Researcher: The target is the large polyvalent protein associated domain-containing protein from Neisseriaceae, possibly just one domain of it.

Target sequence: MQANIYTIPVKFDIWDTQYTITDHGDSLSIECPRRQYERGNSQSWGLGYYTETVTHPNQIALIRKMAESGRAGLLSKNSMACFSVEEVIFGLPNAYGWTPEDFD

Starting minibinder: MEDFENLDLNAEERARLLERLGRRLIRLARRRGLASRESKRLRVVIFDFAHYYMEPGEFRAVFERVFP

Structure prediction before any mutation:
């Protein structure tokens, strides 16, 4: 088995959708739901998906932690810090040196 | 200016605004910590703005410029 596939279900108010993470070991391919909203057009929400590729080892590890938890985000062990799924995937906690051991 | 619903910004203006907000977050997080209440408010503003008004590639480019 060369790759693991994880699904993280999310609810964006009125939309049920999901992130799909394909774990290649040294990289992740993440199919992300679009949240782009054209101003004045509420019907443009959730139209399609885009792909993010992640190669930074600690960012991969953080996303794996989130995927294994089944949560759309990460919550620190003391429950004082949380990061949304978008923040995790785009690399915010990684950029600040957070590691998988910091989270539940 | 934290309420973006009443702003009519072009793509360059959106990118500049997001970059300014990101650098503000860096300074605030240095002072108060990334997980602080103040930083959390700004994080929400940044990510909601980016996902509401920008293509993912546009946001990624600004993010990588601000958070190396």
């Amino acid at each position: 088995m060369q790759a693991n596939i994880y699904t993280i279900p999310v609810k964006f108010d009125i939309w049920d959708t999901q992130y799909t993470i394909t774990d290649h070991g040294d990289s992740l391919s993440i199919e992300c739901p679009r949240r782009q909203y054209e101003r004045g057009n509420s019907q443009s929400w959730g139209l399609g998906y885009y792909t993010e590729t992640v190669t930074h080892p600690n960012q991969i590890a953080l996303i794996r932690k989130m995927a294994e938890s089944g949560r759309a985000g990460l919550l620190s062990k003391n429950s004082m810090a949380c990061f949304s799924v978008e923040e995790v995937i785009f690399g915010l906690p990684n950029a600040y040196g957070w590691t998988p051991e910091d989270f539940d | 200016m934290e309420d973006f619903e009443n702003l009519d910004l072009n793509a360059e203006e959106r990118a500049r605004l997001l970059e300014r907000l990101g650098r503000r977050l860096i300074r605030l997080a240095r002072r108060r910590g990334l997980a602080s209440r103040e930083s959390k408010r700004l994080r929400v503003v940044i990510f909601d703005f980016a996902h509401y008004y920008m293509e993912p590639g546009e946001f990624r480019a600004v993010f990588e410029r601000v958070f190396p």

Modeller: All structures and binding outcomes here are computed predictions, with no affinity measurements behind them.

Researcher: The first trial is I26V, in the binder's first helix, where isoleucine grazes the target's Y96.

Modeller: It comes out ahead in the prediction and becomes the parent sequence. Valine still grazes Y96, while binder A35 gains contact with target W98, and binder P68 with target A95 and Y96. The smaller side chain may let its surroundings settle closer.

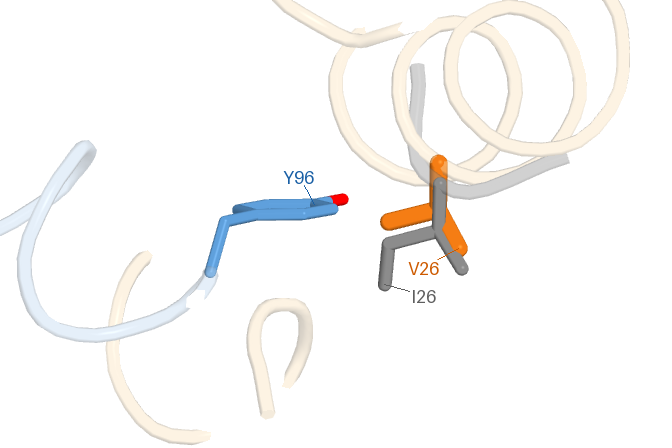
I26V beside target Y96, with the old side chain gray, the new one orange and target residues blue. Throughout, dashed lines are the polar contacts of just the one model drawn; some don't hold up in repeat predictions, and the text doesn't count them.

Researcher: What about H51W with P56Q? The histidine, in helix 2, rests against target R35, E86 and F90; the proline, in helix 3, against target Y50.

Modeller: The pair is predicted to be severely damaging, leaving no reliable binding arrangement. Tryptophan may be too bulky, or proline's rigidity may be missed; the effects cannot be separated.

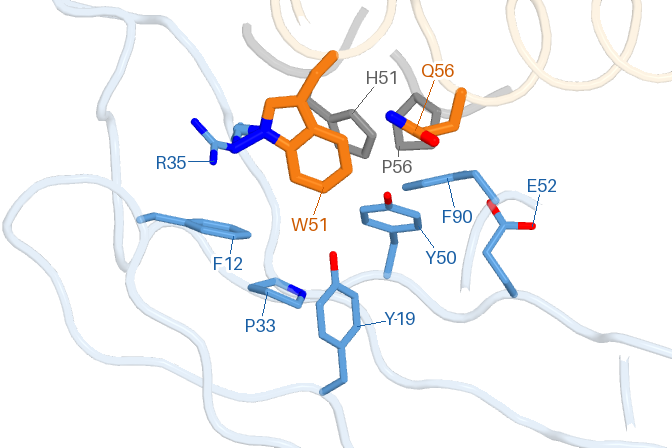
H51W and P56Q with target F12, Y19, P33, R35, Y50, E52 and F90.

Researcher: E64R reverses a charge in helix 3, at a position without lasting target contact.

Modeller: It is predicted to be tolerated, without benefit, so the parent sequence stays. Arginine finds no partner either. Binder L7 gains target R39, while binder R60 loses target F90 and binder P68 loses target A95.

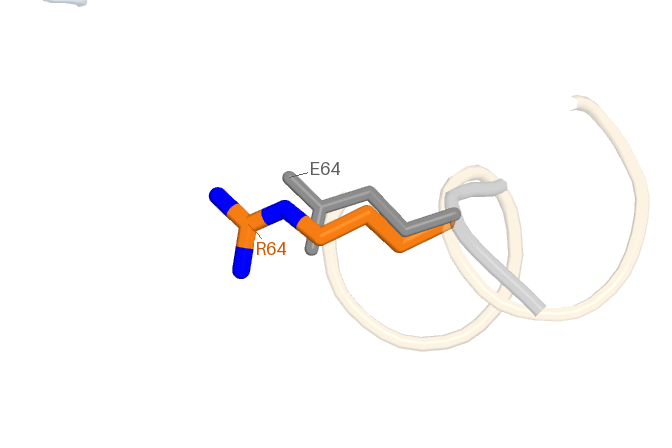
E64R, with no target residue close enough to draw.

Researcher: E55M replaces a loop glutamate that forms a salt bridge with target R34.

Modeller: The prediction is about level, and the change is not kept. Methionine only brushes target R34 and Y37. Binder H51 trades target E86 and F90 for F12, and binder Y52 loses its packing against target Y37. The salt bridge appears dispensable.

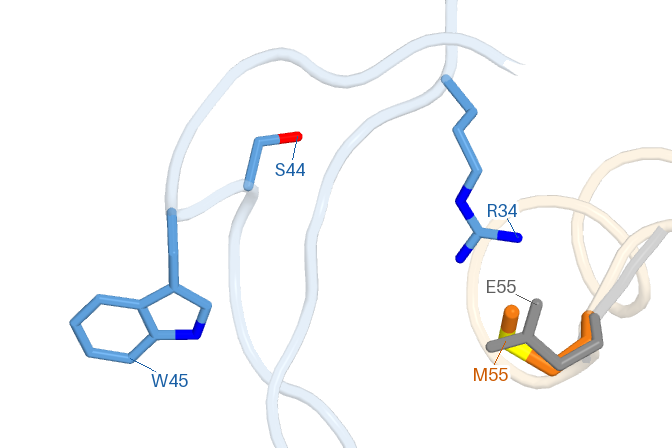
E55M with target R34, S44 and W45.

Researcher: And E5M, in the binder's opening loop, where glutamate lies against target R39?

Modeller: It is expected neither to help nor to hurt, and is left out. Methionine just skims target Y37, suggesting that this position contributes little.

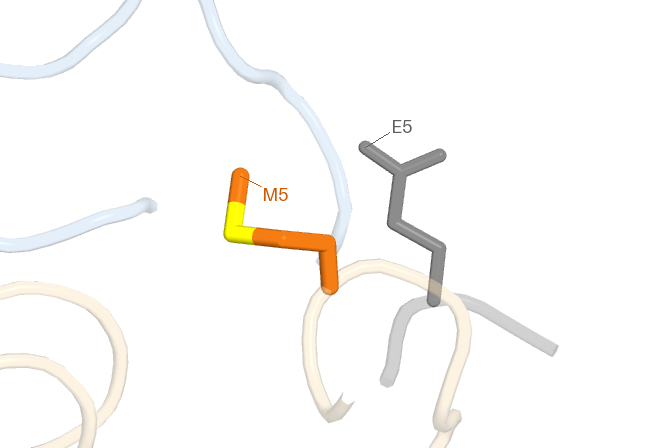
E5M, with the old binder laid onto the new pose and no target residue close enough to draw.

Researcher: R60Q alters a helix 3 arginine that forms a salt bridge with target E52, lies against target F90 and hydrogen-bonds to its backbone.

Modeller: That is predicted to destabilize the complex greatly, with no trustworthy pose remaining. Glutamine is shorter and neutral, so losing the charge pair is a likely cause.

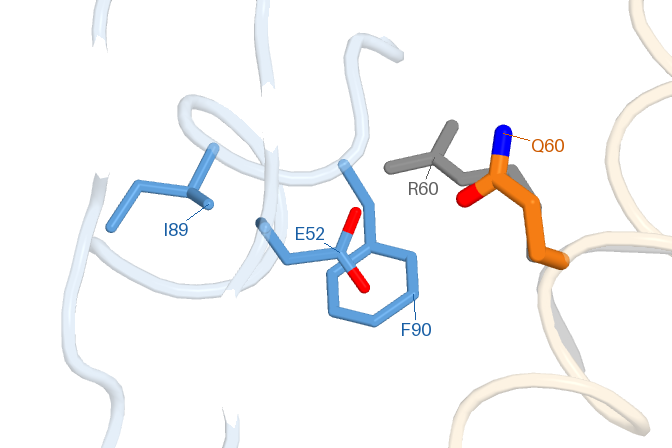
R60Q laid onto the earlier design's pose, with target E52, I89 and F90.

Researcher: Y53F removes a hydroxyl from a helix 2 residue with no consistent target contact.

Modeller: The predicted effect is neutral, so tyrosine stays. Phenylalanine makes no consistent contact either, and the hydroxyl seems unimportant.

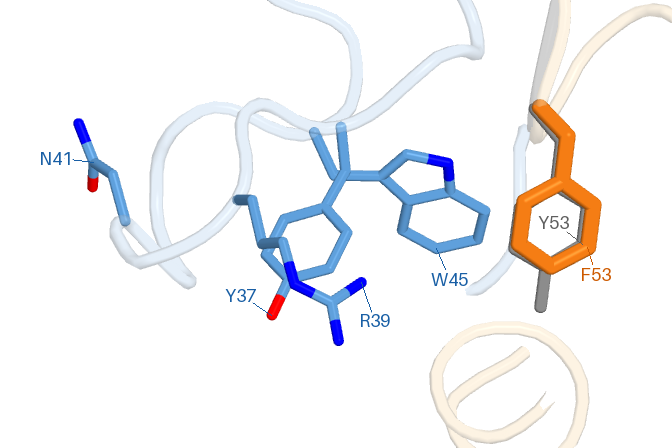
Y53F with target Y37, R39, N41 and W45.

Researcher: Next is F63M, in helix 3, whose ring lies across target F90, G91 and L92.

Modeller: It comes out behind in the prediction. Methionine keeps only F90. Binder H51 gains a hydrogen bond to target R35, but binder F47, H51 and Y52 lose packing against target L92, F90 and Y37, respectively. A broad ring probably covers this hydrophobic patch better than a flexible chain.

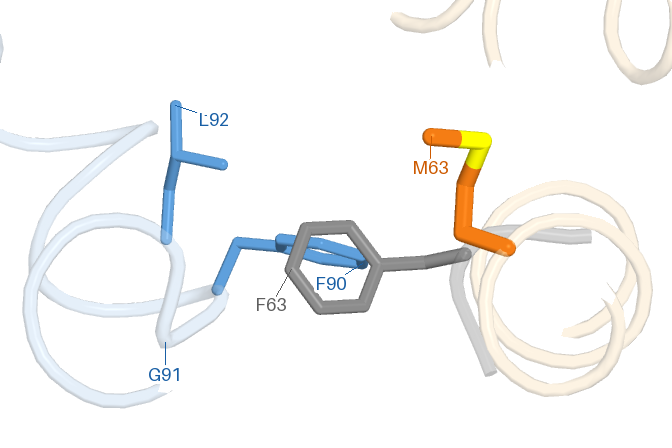
F63M with target F90, G91 and L92.

Researcher: F59M makes the same substitution one turn earlier, where the ring contacts target F90.

Modeller: This one is predicted to stabilize the complex and joins the parent sequence. Methionine keeps the F90 contact and may mould to it more easily. The contacts alone don't explain the gain: binder Y52 loses target R35, binder F63 loses target G91, and binder R60 loses its hydrogen bond to the target's F90 backbone.

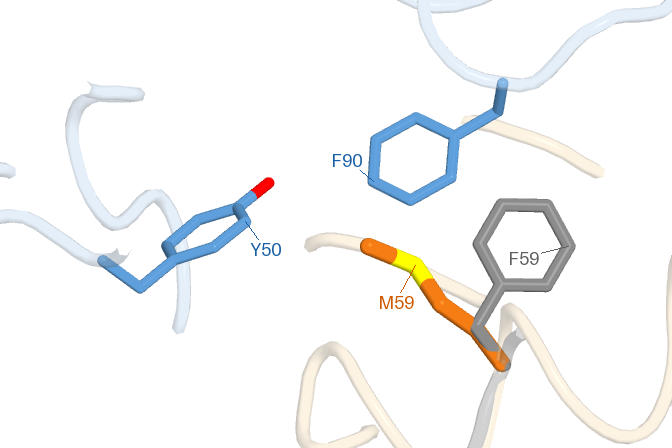
F59M with target Y50 and F90.

Researcher: What does V26K do, where valine lightly touches target Y96?

Modeller: It is expected to hurt. Lysine also touches Y96 lightly. Binder F47 shifts from target L92 to F90, binder H51 loses target F90, and binder F67 gains target A95. A compact, nonpolar side chain seems to suit this position best.

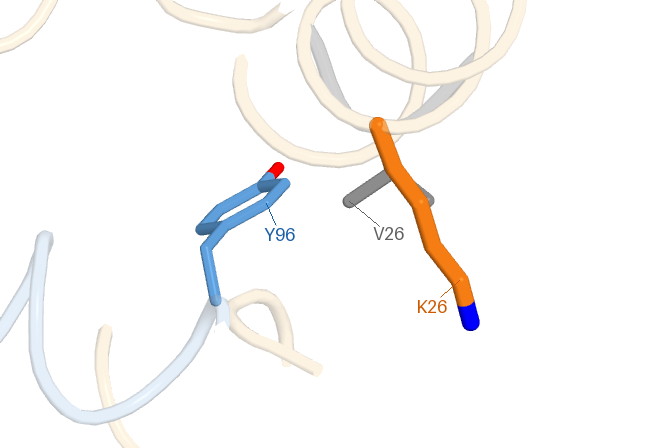
V26K with target Y96.

Researcher: Now V26I with F47Y. The valine grazes target Y96, and the phenylalanine, in helix 2, sits against target E86, E87 and L92.

Modeller: Together they come out far behind in the prediction, without a dependable pose. Tyrosine's hydroxyl may fit poorly in that tight spot, but restoring isoleucine also undoes an earlier gain, so neither takes sole blame.

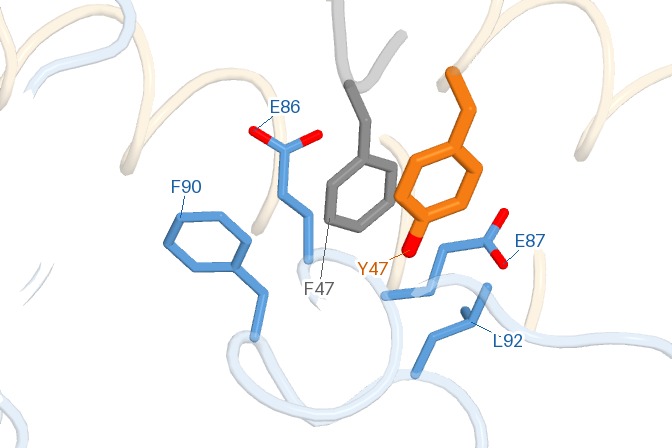
F47Y with target E86, E87, F90 and L92.

Researcher: M54E puts a charge in the loop after helix 2, where methionine just reaches target Q36.

Modeller: It is predicted to be highly damaging, and no convincing pose emerges. So light a contact doesn't explain that; perhaps methionine supports the loop's shape.

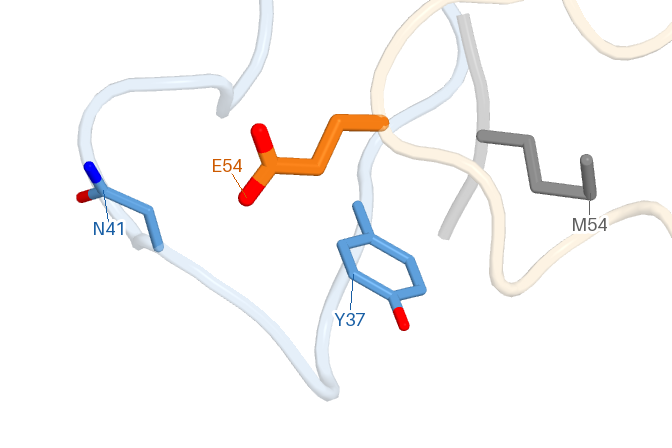
M54E with target Y37 and N41.

Researcher: Take V26I with Y52R. The valine brushes target Y96; the tyrosine, in helix 2, lies against target Y37 and W45 and makes a backbone-to-backbone hydrogen bond with Y37.

Modeller: The combination is expected to hurt badly. Isoleucine still brushes Y96, and arginine keeps only the packing against Y37. Binder F47, H51 and P68 lose target L92, F90 and Y96, respectively. The loosening is widespread, and this trial cannot assign it to either change.

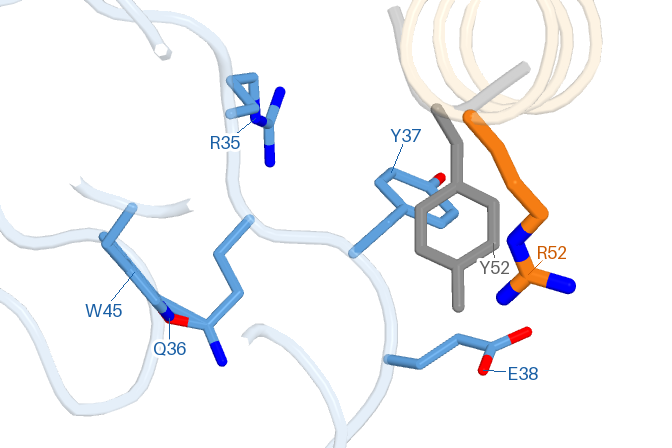
Y52R with target R35, Q36, Y37, E38 and W45.

Researcher: What about R30A in helix 1 with E64R in helix 3? Neither original residue holds a steady target contact.

Modeller: The pair is predicted to be advantageous, and both enter the parent sequence. Neither new residue engages the target, so any explanation may lie in the binder's own fold or charge distribution. E64R was neutral on an earlier parent sequence, which hints at R30A, but that change is never tested alone.

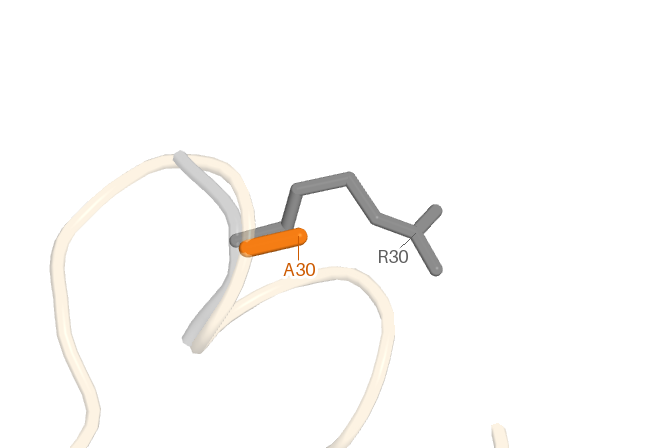
R30A, with no target residue close enough to draw.

Researcher: L17F enlarges a helix 1 residue that also lacks steady target contact.

Modeller: The prediction puts it far behind. Phenylalanine makes no steady contact either. Binder R60 gains packing against target E52, but binder H51 loses its backbone hydrogen bond with target Q36. The larger ring may disturb how the binder's helices fit together.

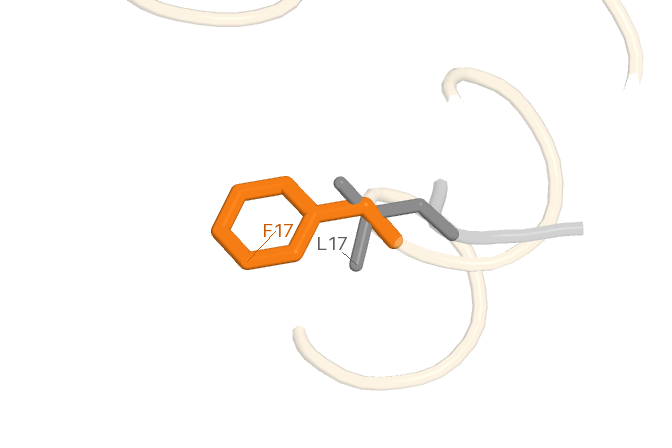
L17F, with no target residue close enough to draw.

Researcher: R60L puts a hydrophobic residue where arginine pairs with target E52.

Modeller: It is predicted to destabilize the complex severely, leaving the pose unresolved. Leucine, like glutamine, lacks both the reach and the positive charge, which strengthens the case that this salt bridge matters.

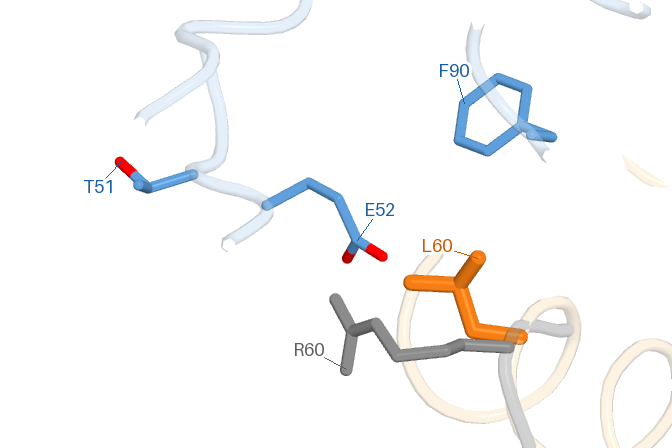
R60L with target T51, E52 and F90.

Researcher: Then L34F with Y52A. The loop leucine nestles against target F83, L92 and Y96; the tyrosine lies against target Y37, and their backbones share a hydrogen bond.

Modeller: These are expected to hurt greatly, and no credible pose is found. Phenylalanine could overfill the hydrophobic site, while alanine removes most of a side chain beside Y37. Either or both could be responsible.

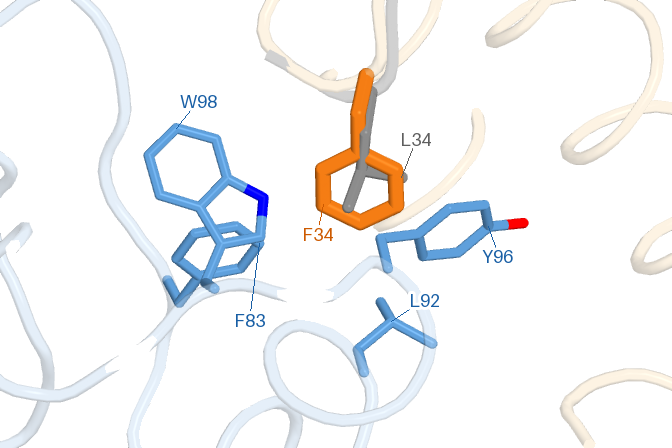
L34F with target F83, L92, Y96 and W98.

Researcher: How does P56L fare, given that proline rests on target Y50?

Modeller: It comes out far behind in the prediction. Leucine still contacts Y50, but the binder shifts, and its H51 gains target F12 while losing the backbone hydrogen bond with target Q36. Proline probably sets the start of helix 3, which would also fit the earlier result involving P56Q.

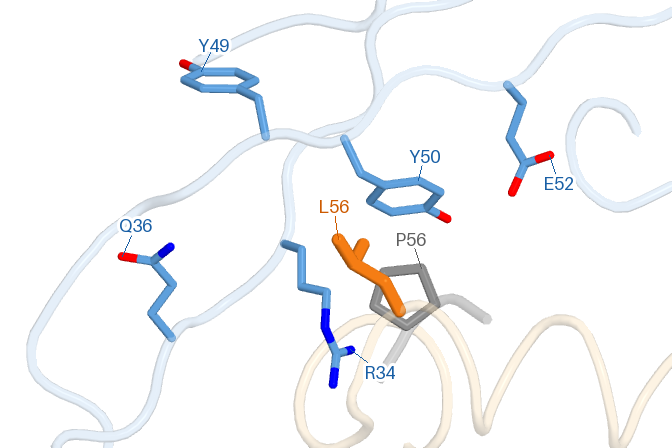
P56L with target R34, Q36, Y49, Y50 and E52.

Researcher: And Y52R alone, replacing the tyrosine that contacts target Y37 and hydrogen-bonds to its backbone?

Modeller: It is predicted to be tolerated, with no gain, and is not kept. Arginine preserves both interactions, and binder Y53 also meets Y37. A new salt bridge with target D13 may be offset by repulsion from target R35. This casts suspicion on V26I in their earlier pairing, although the parent sequence differs.

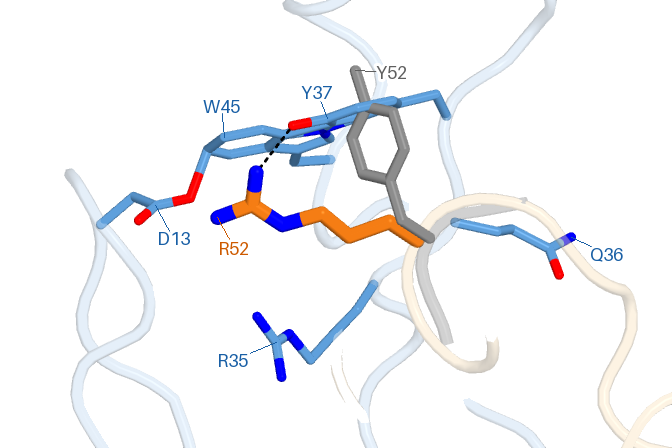
Y52R with target D13, R35, Q36, Y37 and W45.

Researcher: Which design is best overall?

Modeller: The one carrying I26V, R30A, F59M and E64R. It comes out far ahead of the start in the prediction, with a confidently modelled interface.

Final sequence: MEDFENLDLNAEERARLLERLGRRLVRLAARRGLASRESKRLRVVIFDFAHYYMEPGEMRAVFRRVFP

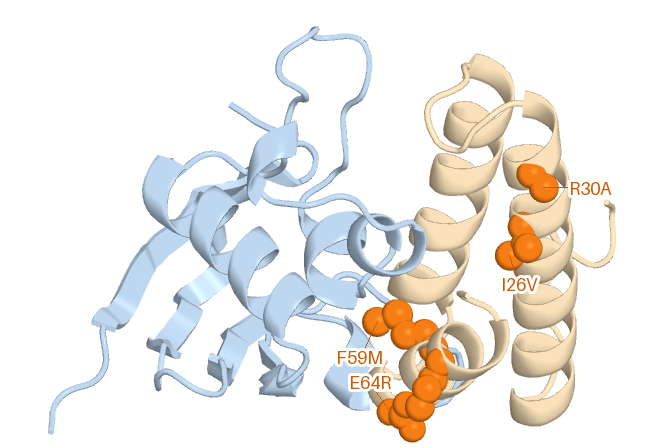
The whole final complex, with the target pale blue, the binder pale orange and side chains that differ from the start as orange spheres.

Researcher: What does this target want from a binder?

Modeller: The predictions favor nonpolar coverage of target F83, F90, L92 and Y96, supplied by binder L34, F47, M59, F63 and F67, with A29 and P68 also meeting Y96. Methionine is preferred at binder position 59, an aromatic ring at 63 and compact valine at 26.

Around that patch, they favor arginine at binder position 60 to pair with target E52. Binder R43 pairs with target E87, though it is never varied. Binder H51 and Y52 make backbone hydrogen bonds with target Q36 and Y37, and P56 rests on target Y50. Binder positions 5, 53 and 55 accept the changes tried, and 52 can take arginine.

The predictions argue against neutralizing binder R60, replacing P56, enlarging L17, or placing lysine at 26 or glutamate at 54. Larger residues at binder positions 34, 47 and 51 also look risky, although each appears only alongside another change.